Biochemist: The target is a bacterial heme-binding protein: MSLTLRMAEAVIAAAQQSVTDNQYPPVSISVLDAGAHLLAFSRMDGTFLATIDVAHGKARTSVLFRNDSANVGVDLHPNGAAYSLENTNGGLVGIGGGVPLRNAAGEVIGAVGVSGATKEEDQIIAEFAARAIL

The starting nanobody is: QVQLVESGGGVVQPGRSLRLSCAASGFTLSTGVIGWYRQAPGKQRELVASIYVEYNATYYADSVKGRFTISRDNSKNTMYLQMNSLKPEDTAVYYCAKDLRDKYNNWSVVWGQGTQVTVSS

Folding the sequences together gives this model.
Amino acid sequence: MSLTLRMAEAVIAAAQQSVTDNQYPPVSISVLDAGAHLLAFSRMDGTFLATIDVAHGKARTSVLFRNDSANVGVDLHPNGAAYSLENTNGGLVGIGGGVPLRNAAGEVIGAVGVSGATKEEDQIIAEFAARAIL
Amino acid sequence: QVQLVESGGGVVQPGRSLRLSCAASGFTLSTGVIGWYRQAPGKQRELVASIYVEYNATYYADSVKGRFTISRDNSKNTMYLQMNSLKPEDTAVYYCAKDLRDKYNNWSVVWGQGTQVTVSS
Repeated sequence: MSLTLRMAEAVIAAAQQSVTDNQYPPVSISVLDAGAHLLAFSRMDGTFLATIDVAHGKARTSVLFRNDSANVGVDLHPNGAAYSLENTNGGLVGIGGGVPLRNAAGEVIGAVGVSGATKEEDQIIAEFAARAIL
Repeated sequence: QVQLVESGGGVVQPGRSLRLSCAASGFTLSTGVIGWYRQAPGKQRELVASIYVEYNATYYADSVKGRFTISRDNSKNTMYLQMNSLKPEDTAVYYCAKDLRDKYNNWSVVWGQGTQVTVSS
């Protein structure tokens, strides 16, 4: 089953609700389909502009690698074993906040990217959001 | 090996309460994101409540916020959903679910069999 707009809107709504429930700073939320094409996006009021591109990049990194952007990023530093990957795929964003979207069978059908809070909070928000469509 | 088992469903009148339990075996509920989902007849399954254990961070769907509370008892490896002020629209099969990920990023989702909650006068 492919990711629909209705599912992407549910992901965004769950992310926004997570921010409110846990009193996190406002965030940008990007939802990409399995081809890494933008399906839906929101920027909560008060979220700074740099979060837009970062949210897209976290989601793209996540769907391309079928992994959390934080996990991709473990070795994406100057002394890391995978540092040469950073500039591939148009540039990777190896920071917490990107999580694959999966259907009930566990297949990756897209990704969500969140930016605006701390990297840990962005990851928490993305993890709640991704599970809205299970 | 791994299993989630829901219990505590039943038939109740509007305005009453129920507490659902979700007992885990073969793995622990002490980490990660654990959630309650529900599916009413003819409707799609929806996320009702979840908790990110390490951060004690919670999520509640708008339709249940203020009425439902998720909690855990680590000594019993069990998650709960306290459902207060039940309404007929809460009628559904309730499932708990947790995704498991190994060190190679292989994902699986463990679902319970579900417990029926019916709210009717």

Structural biologist: Every structure and binding outcome here is a computed prediction, not a measurement.

Biochemist: Numbering each chain sequentially, could changing the binder's Val33 to Phe boost binding?

Structural biologist: No, it is predicted to reduce binding. Val33, in CDR1, rests against the target's Phe128 and Arg131. Phenylalanine keeps only Arg131, and the binder's Ser50, Tyr52 and Ala57 also lose Phe128. Despite new contacts elsewhere, the ring seems to disrupt a close fit, so valine stays.

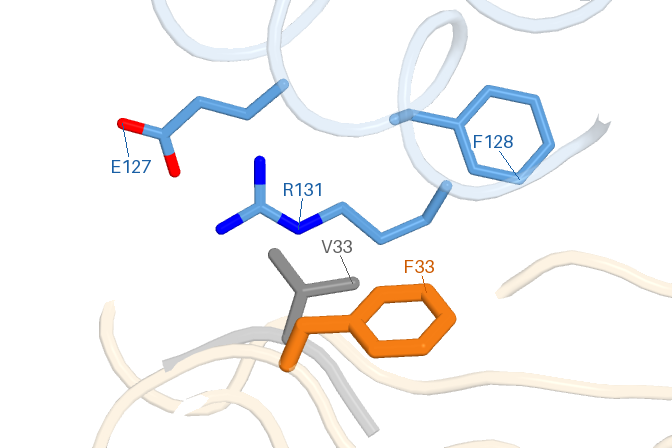
Val33 to Phe, with the old side chain gray, the new one orange, and target residues Glu127, Phe128 and Arg131 blue. Dashes in these pictures mark polar contacts in a single prediction; the text follows the consensus of the predictions, so the two can differ.

Biochemist: Is Tyr52 to Asn, in the binder's CDR2, harmful or helpful?

Structural biologist: Very harmful, the model suggests. Tyrosine lies against Ile124, Glu127 and Phe128 on a target helix and hydrogen-bonds to Glu127. Asparagine keeps that bond but loses the packing, which suggests the ring matters most.

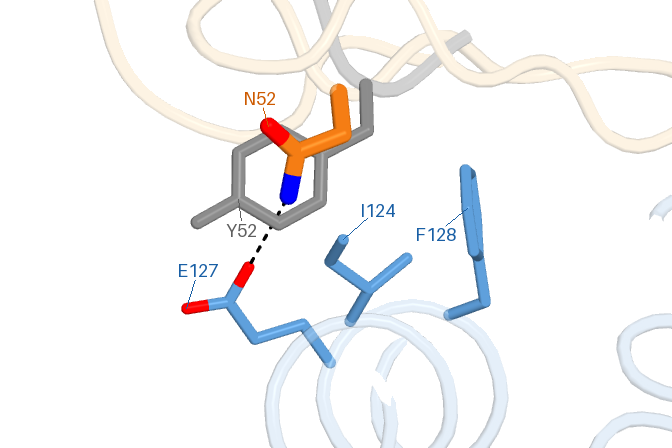
Tyr52 to Asn, beside the target's Ile124, Glu127 and Phe128.

Biochemist: Is Tyr52 to Phe likely to strengthen binding?

Structural biologist: No, it is predicted to be about neutral. Phenylalanine covers the same target residues without the hydrogen bond to Glu127, so the hydroxyl appears dispensable. The parent sequence keeps tyrosine.

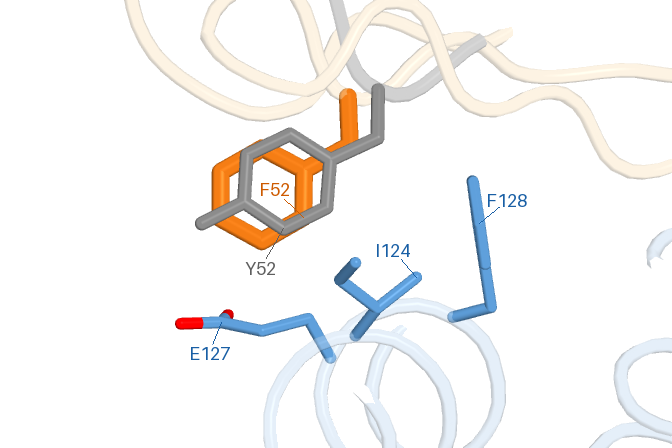
Tyr52 to Phe, with the target's Ile124, Glu127 and Phe128.

Biochemist: Following Thr58 to Tyr in CDR2, how does the variant compare with the parent sequence?

Structural biologist: It is predicted to bind better, and becomes the parent sequence. Either residue hydrogen-bonds through its backbone to the target's Asn22. The binder's Leu47 gains contact with the target's Arg131, but the new ring has no partner of its own, so any benefit seems indirect.

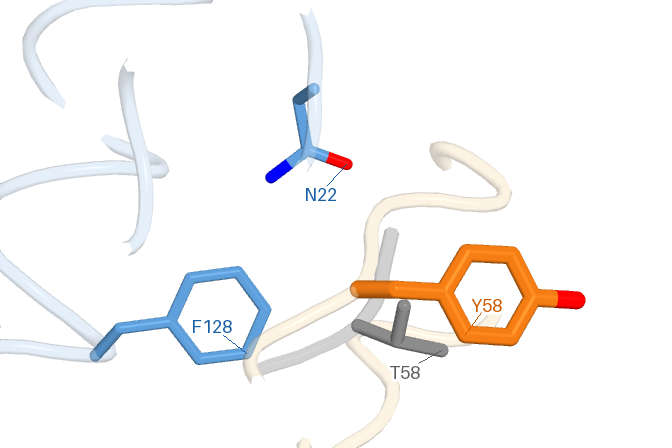
Thr58 to Tyr, near the target's Asn22 and Phe128.

Biochemist: How would you rate Ala57 to Val, next door: helps, hurts or neutral?

Structural biologist: It hurts predicted binding. Alanine touches the target's Phe128, and valine also reaches Ile124. However, the binder's Tyr58 and Tyr60 lose their backbone hydrogen bonds to the target's Asn22 and Asp21, and the new Leu47 contact disappears. The branched side chain may nudge this stretch out of place.

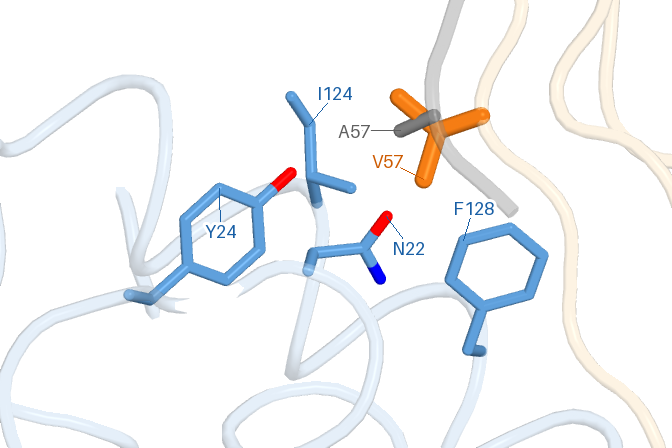
Ala57 to Val, among the target's Asn22, Tyr24, Ile124 and Phe128.

Biochemist: Would Tyr58 to Gln make the binder worse or better?

Structural biologist: Worse, in the model. Glutamine preserves the backbone bond to the target's Asn22, while the binder's Leu47 parts from the target's Arg131. The contacts at position 58 itself don't explain the decline, and tyrosine stays.

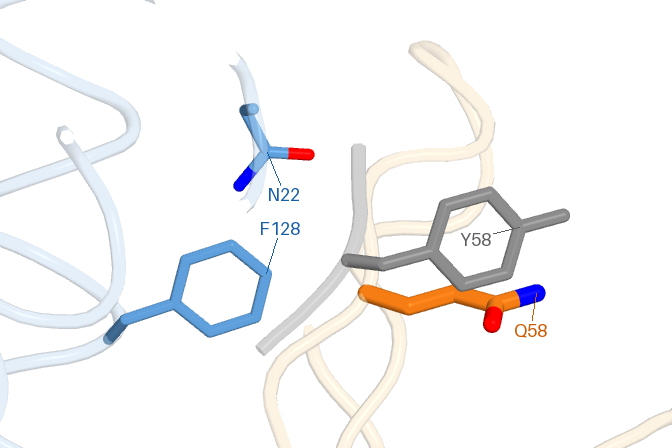
Tyr58 to Gln, near the target's Asn22 and Phe128.

Biochemist: Could Val33 to Gln improve the binder's hold?

Structural biologist: No, predicted binding falls sharply. Valine sits against the target's Phe128 and Arg131, whereas this variant cannot be placed reliably, so its contacts are unknown. A longer, polar side chain plausibly suits that snug site poorly.

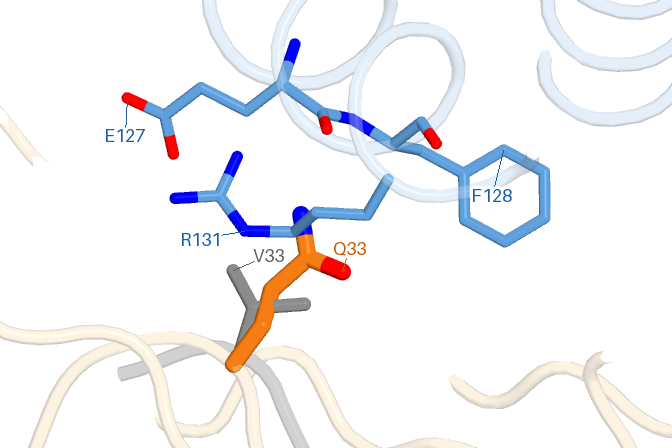
Val33 to Gln, with the target's Glu127, Phe128 and Arg131.

Biochemist: Is Val33 to Asp helpful or harmful?

Structural biologist: Very harmful, by the prediction, and again no trustworthy arrangement emerges. Aspartate could in principle pair with the target's Arg131, but burying a charge where valine meets the target's Phe128 probably costs too much.

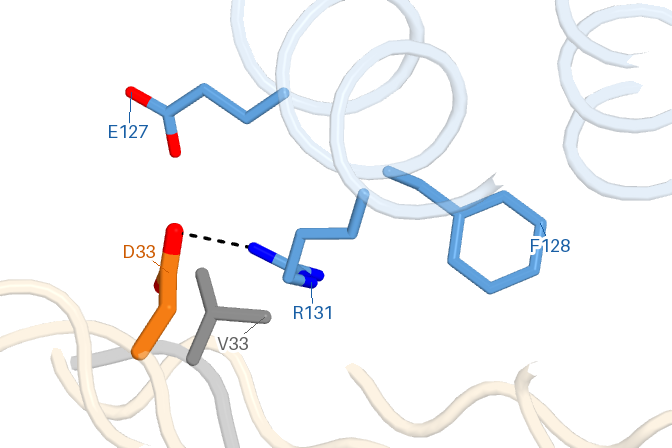
Val33 to Asp, with the target's Glu127, Phe128 and Arg131.

Biochemist: With Tyr58 in the binder, is Tyr52 to Phe likely to strengthen binding?

Structural biologist: No, computed binding stays about level. In this parent sequence Tyr52 already lacks the hydrogen bond, and either ring covers the target's Ile124, Glu127 and Phe128. The replacement is not carried forward.

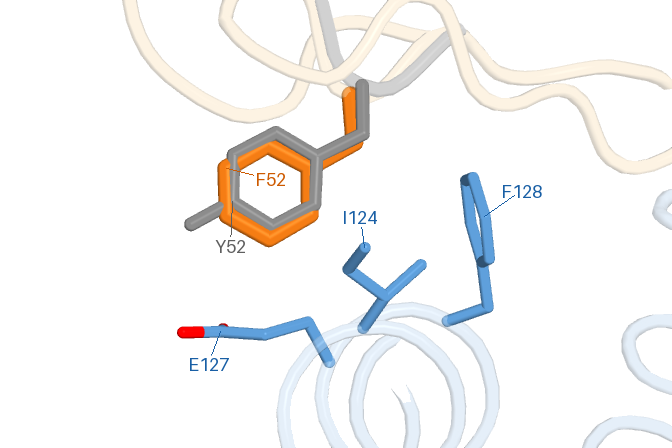
Tyr52 to Phe, beside the target's Ile124, Glu127 and Phe128.

Biochemist: After Val109 to Ala in CDR3, how does the variant compare?

Structural biologist: It is expected to bind far worse than the parent sequence. Valine nestles against the target's terminal Leu134, which alanine only grazes. The binder's Tyr52 and Trp107 gain contacts with the target's Glu127 and Arg131, respectively, but apparently cannot make up for the lost hydrophobic cover.

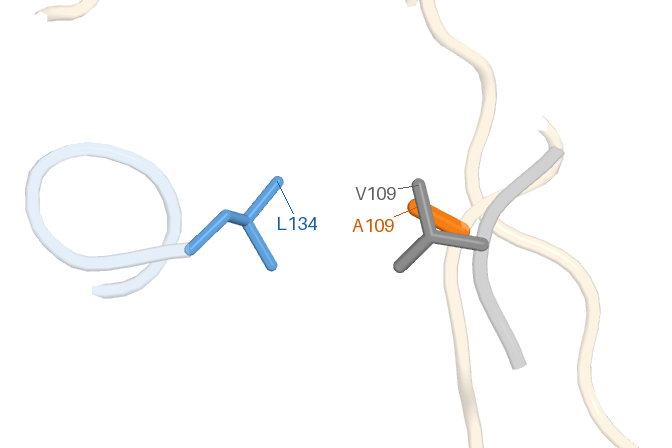
Val109 to Ala, beside the target's Leu134.

Biochemist: Does the binder's Val33 to Trp help, hurt or make no difference?

Structural biologist: It hurts badly in the model. Tryptophan still meets the target's Phe128 and Arg131, and polar contacts form elsewhere with its Gln17 and Glu127, although the binder's Leu47 loses Arg131. Those contacts hardly explain so large a drop; the bulky ring may strain the fit.

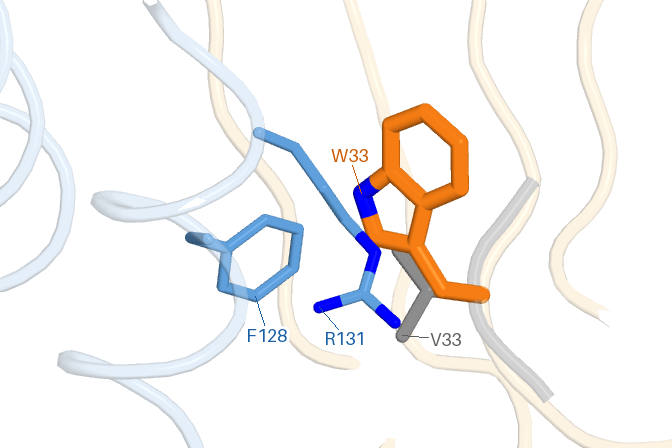
Val33 to Trp, with the target's Phe128 and Arg131.

Biochemist: Would Tyr59 to Val, in CDR2, make binding worse or better?

Structural biologist: Better, as predicted, and this variant becomes the parent sequence. Tyrosine touches the target's Ala14, Gln17, Ser18 and Phe128, while valine keeps just Ser18 and Phe128. The binder's Tyr52 regains its hydrogen bond to the target's Glu127, though the binder's Leu47 leaves the target's Arg131. A compact hydrophobic residue may sit more comfortably against these helices, even while touching less.

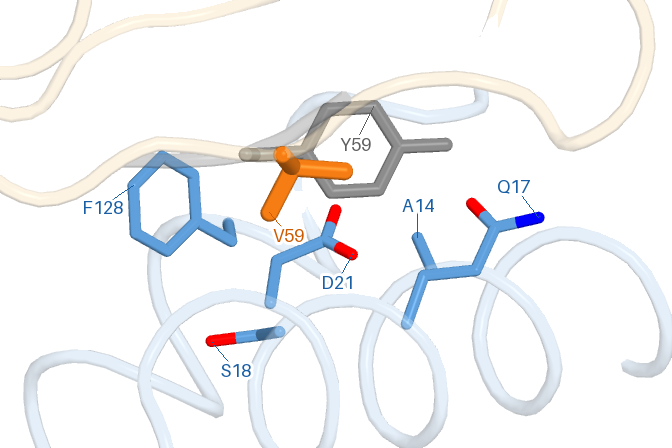
Tyr59 to Val, among the target's Ala14, Gln17, Ser18, Asp21 and Phe128.

Biochemist: Could Val33 to Phe boost binding in this new parent sequence?

Structural biologist: No, it greatly reduces modelled binding. Phenylalanine touches the target's Phe128 and Arg131 just as valine does, so the contacts offer no explanation. Excess bulk remains a reasonable guess.

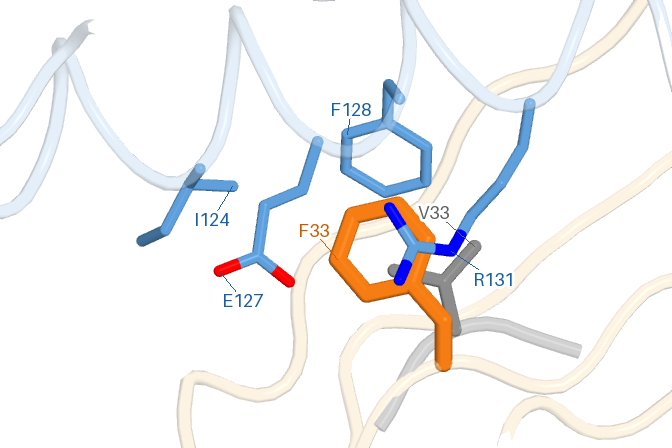
Val33 to Phe, with the target's Ile124, Glu127, Phe128 and Arg131.

Biochemist: Is Ser50 to Thr, in CDR2, harmful or helpful?

Structural biologist: Strongly harmful, according to the prediction. Both residues touch the target's Phe128, but with threonine the binder's Val33 loses that ring, and its Arg45 loses a hydrogen bond to the backbone of the target's Leu134. Even an extra methyl group seems too much here.

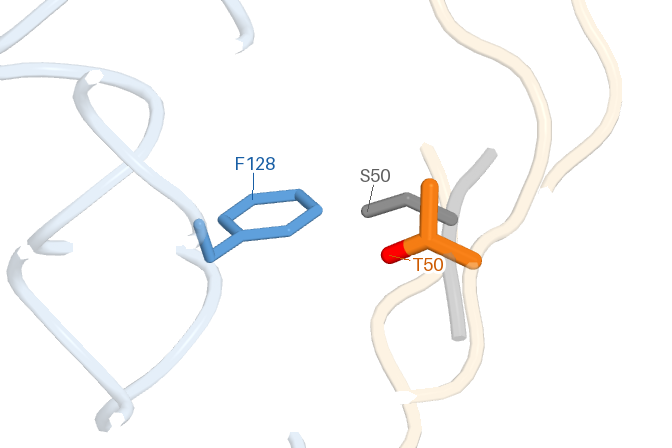
Ser50 to Thr, beside the target's Phe128.

Biochemist: Is Asp99 to Phe, in CDR3, likely to strengthen binding?

Structural biologist: No, it is expected to weaken it greatly. Aspartate forms a salt bridge with the target's Arg131, which phenylalanine trades for packing against Arg131 and Leu134. The binder's Arg101 now lies near that target arginine, so positive charges may repel. The binder's Val33, Arg45 and Leu47 also lose contacts.

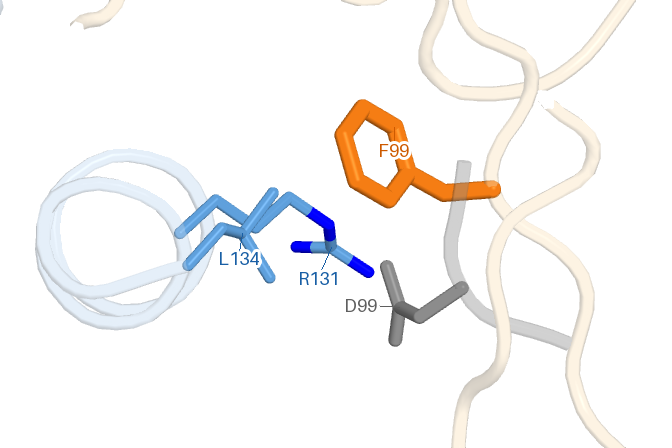
Asp99 to Phe, with the target's Arg131 and Leu134.

Biochemist: Following Tyr58 to Thr, which restores the original residue, how does the binder compare?

Structural biologist: It is predicted to bind comparably. The backbone bond to the target's Asn22 persists. Tyrosine's earlier advantage seems to depend on context, fading once the binder has Val59, but the parent sequence retains it.

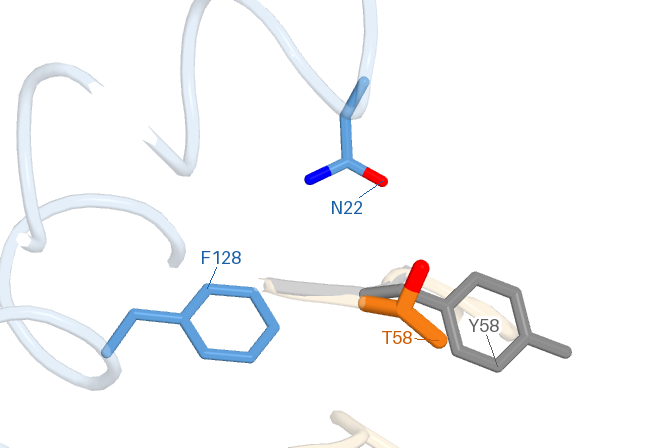
Tyr58 to Thr, near the target's Asn22 and Phe128.

Biochemist: How do you rate the binder's Val33 to Tyr: helps, hurts or neutral?

Structural biologist: It hurts predicted binding severely. Tyrosine keeps contact with the target's Phe128 and Arg131, but the binder's Leu47 loses the target's Ala132, and Arg101 and Trp107 in CDR3 change partners. As with the other aromatic replacements here, the ring is probably too large.

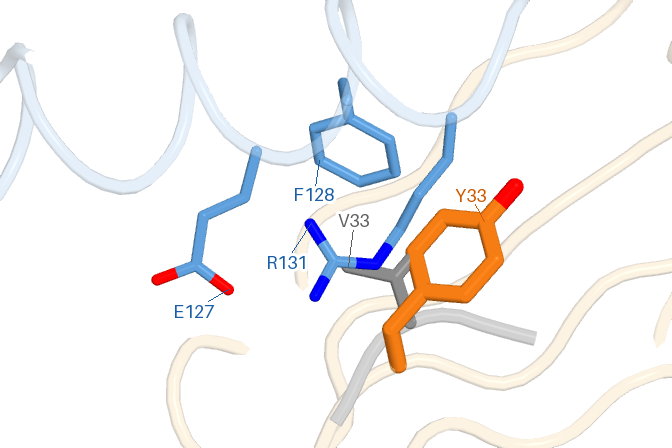
Val33 to Tyr, with the target's Glu127, Phe128 and Arg131.

Biochemist: Would Asp99 to Glu make the binder worse or better?

Structural biologist: Worse, in the model. Glutamate keeps the salt bridge to the target's Arg131 and adds packing against it, but the binder's Trp107 loses the target's Leu134. The penalty is milder than with phenylalanine, suggesting that both charge and length matter.

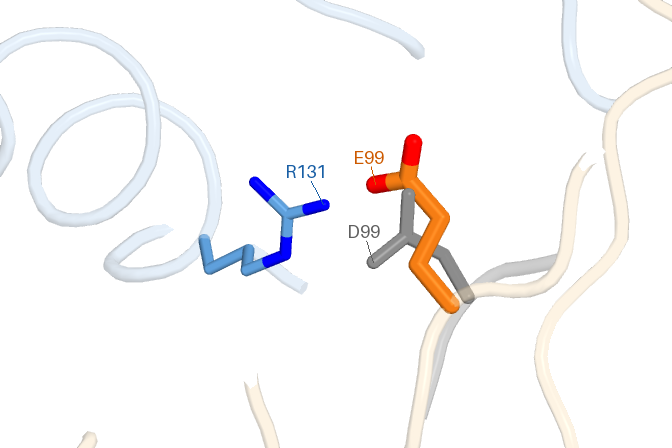
Asp99 to Glu, beside the target's Arg131.

Biochemist: Which sequence comes out best overall?

Structural biologist: The one carrying Thr58 to Tyr and Tyr59 to Val, predicted to bind far better than the starting nanobody: QVQLVESGGGVVQPGRSLRLSCAASGFTLSTGVIGWYRQAPGKQRELVASIYVEYNAYVYADSVKGRFTISRDNSKNTMYLQMNSLKPEDTAVYYCAKDLRDKYNNWSVVWGQGTQVTVSS

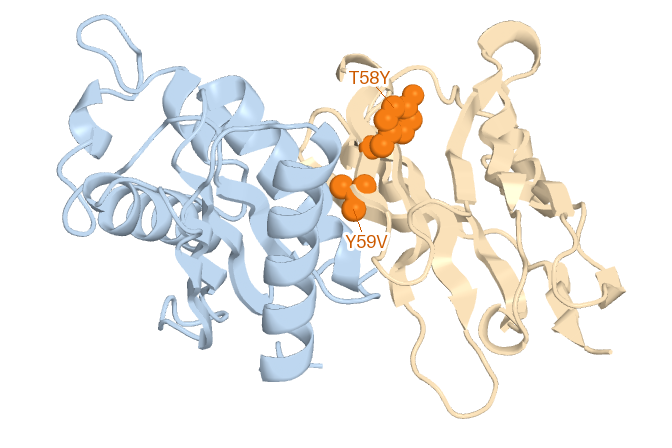
The whole final complex, with the target pale blue, the binder pale orange, and the replaced side chains, Tyr58 and Val59, as orange spheres.

Biochemist: What does this target want from a binder?

Structural biologist: The predictions favor a close fit around the target's Phe128, built from the binder's compact Val33, Ser50, Ala57 and Val59, plus an aromatic ring at position 52, either tyrosine or phenylalanine. They favor a short acidic side chain, Asp99, opposite the target's Arg131. The target's Leu134 calls for hydrophobic cover, supplied by the binder's Val109 alongside Tyr37, Trp107 and Trp111. Binder positions 58 and 60 offer backbone hydrogen bonds to the target's Asn22 and Asp21, and either tyrosine or threonine serves at 58 once Val59 is present.

On the binder, the predictions argue against aromatic or polar replacements at 33, extra bulk at 50 or 57, losing the ring at 52, shrinking 109, and lengthening or removing the acid at 99. Added contacts alone are a poor guide, since several variants gain them and still lose predicted affinity.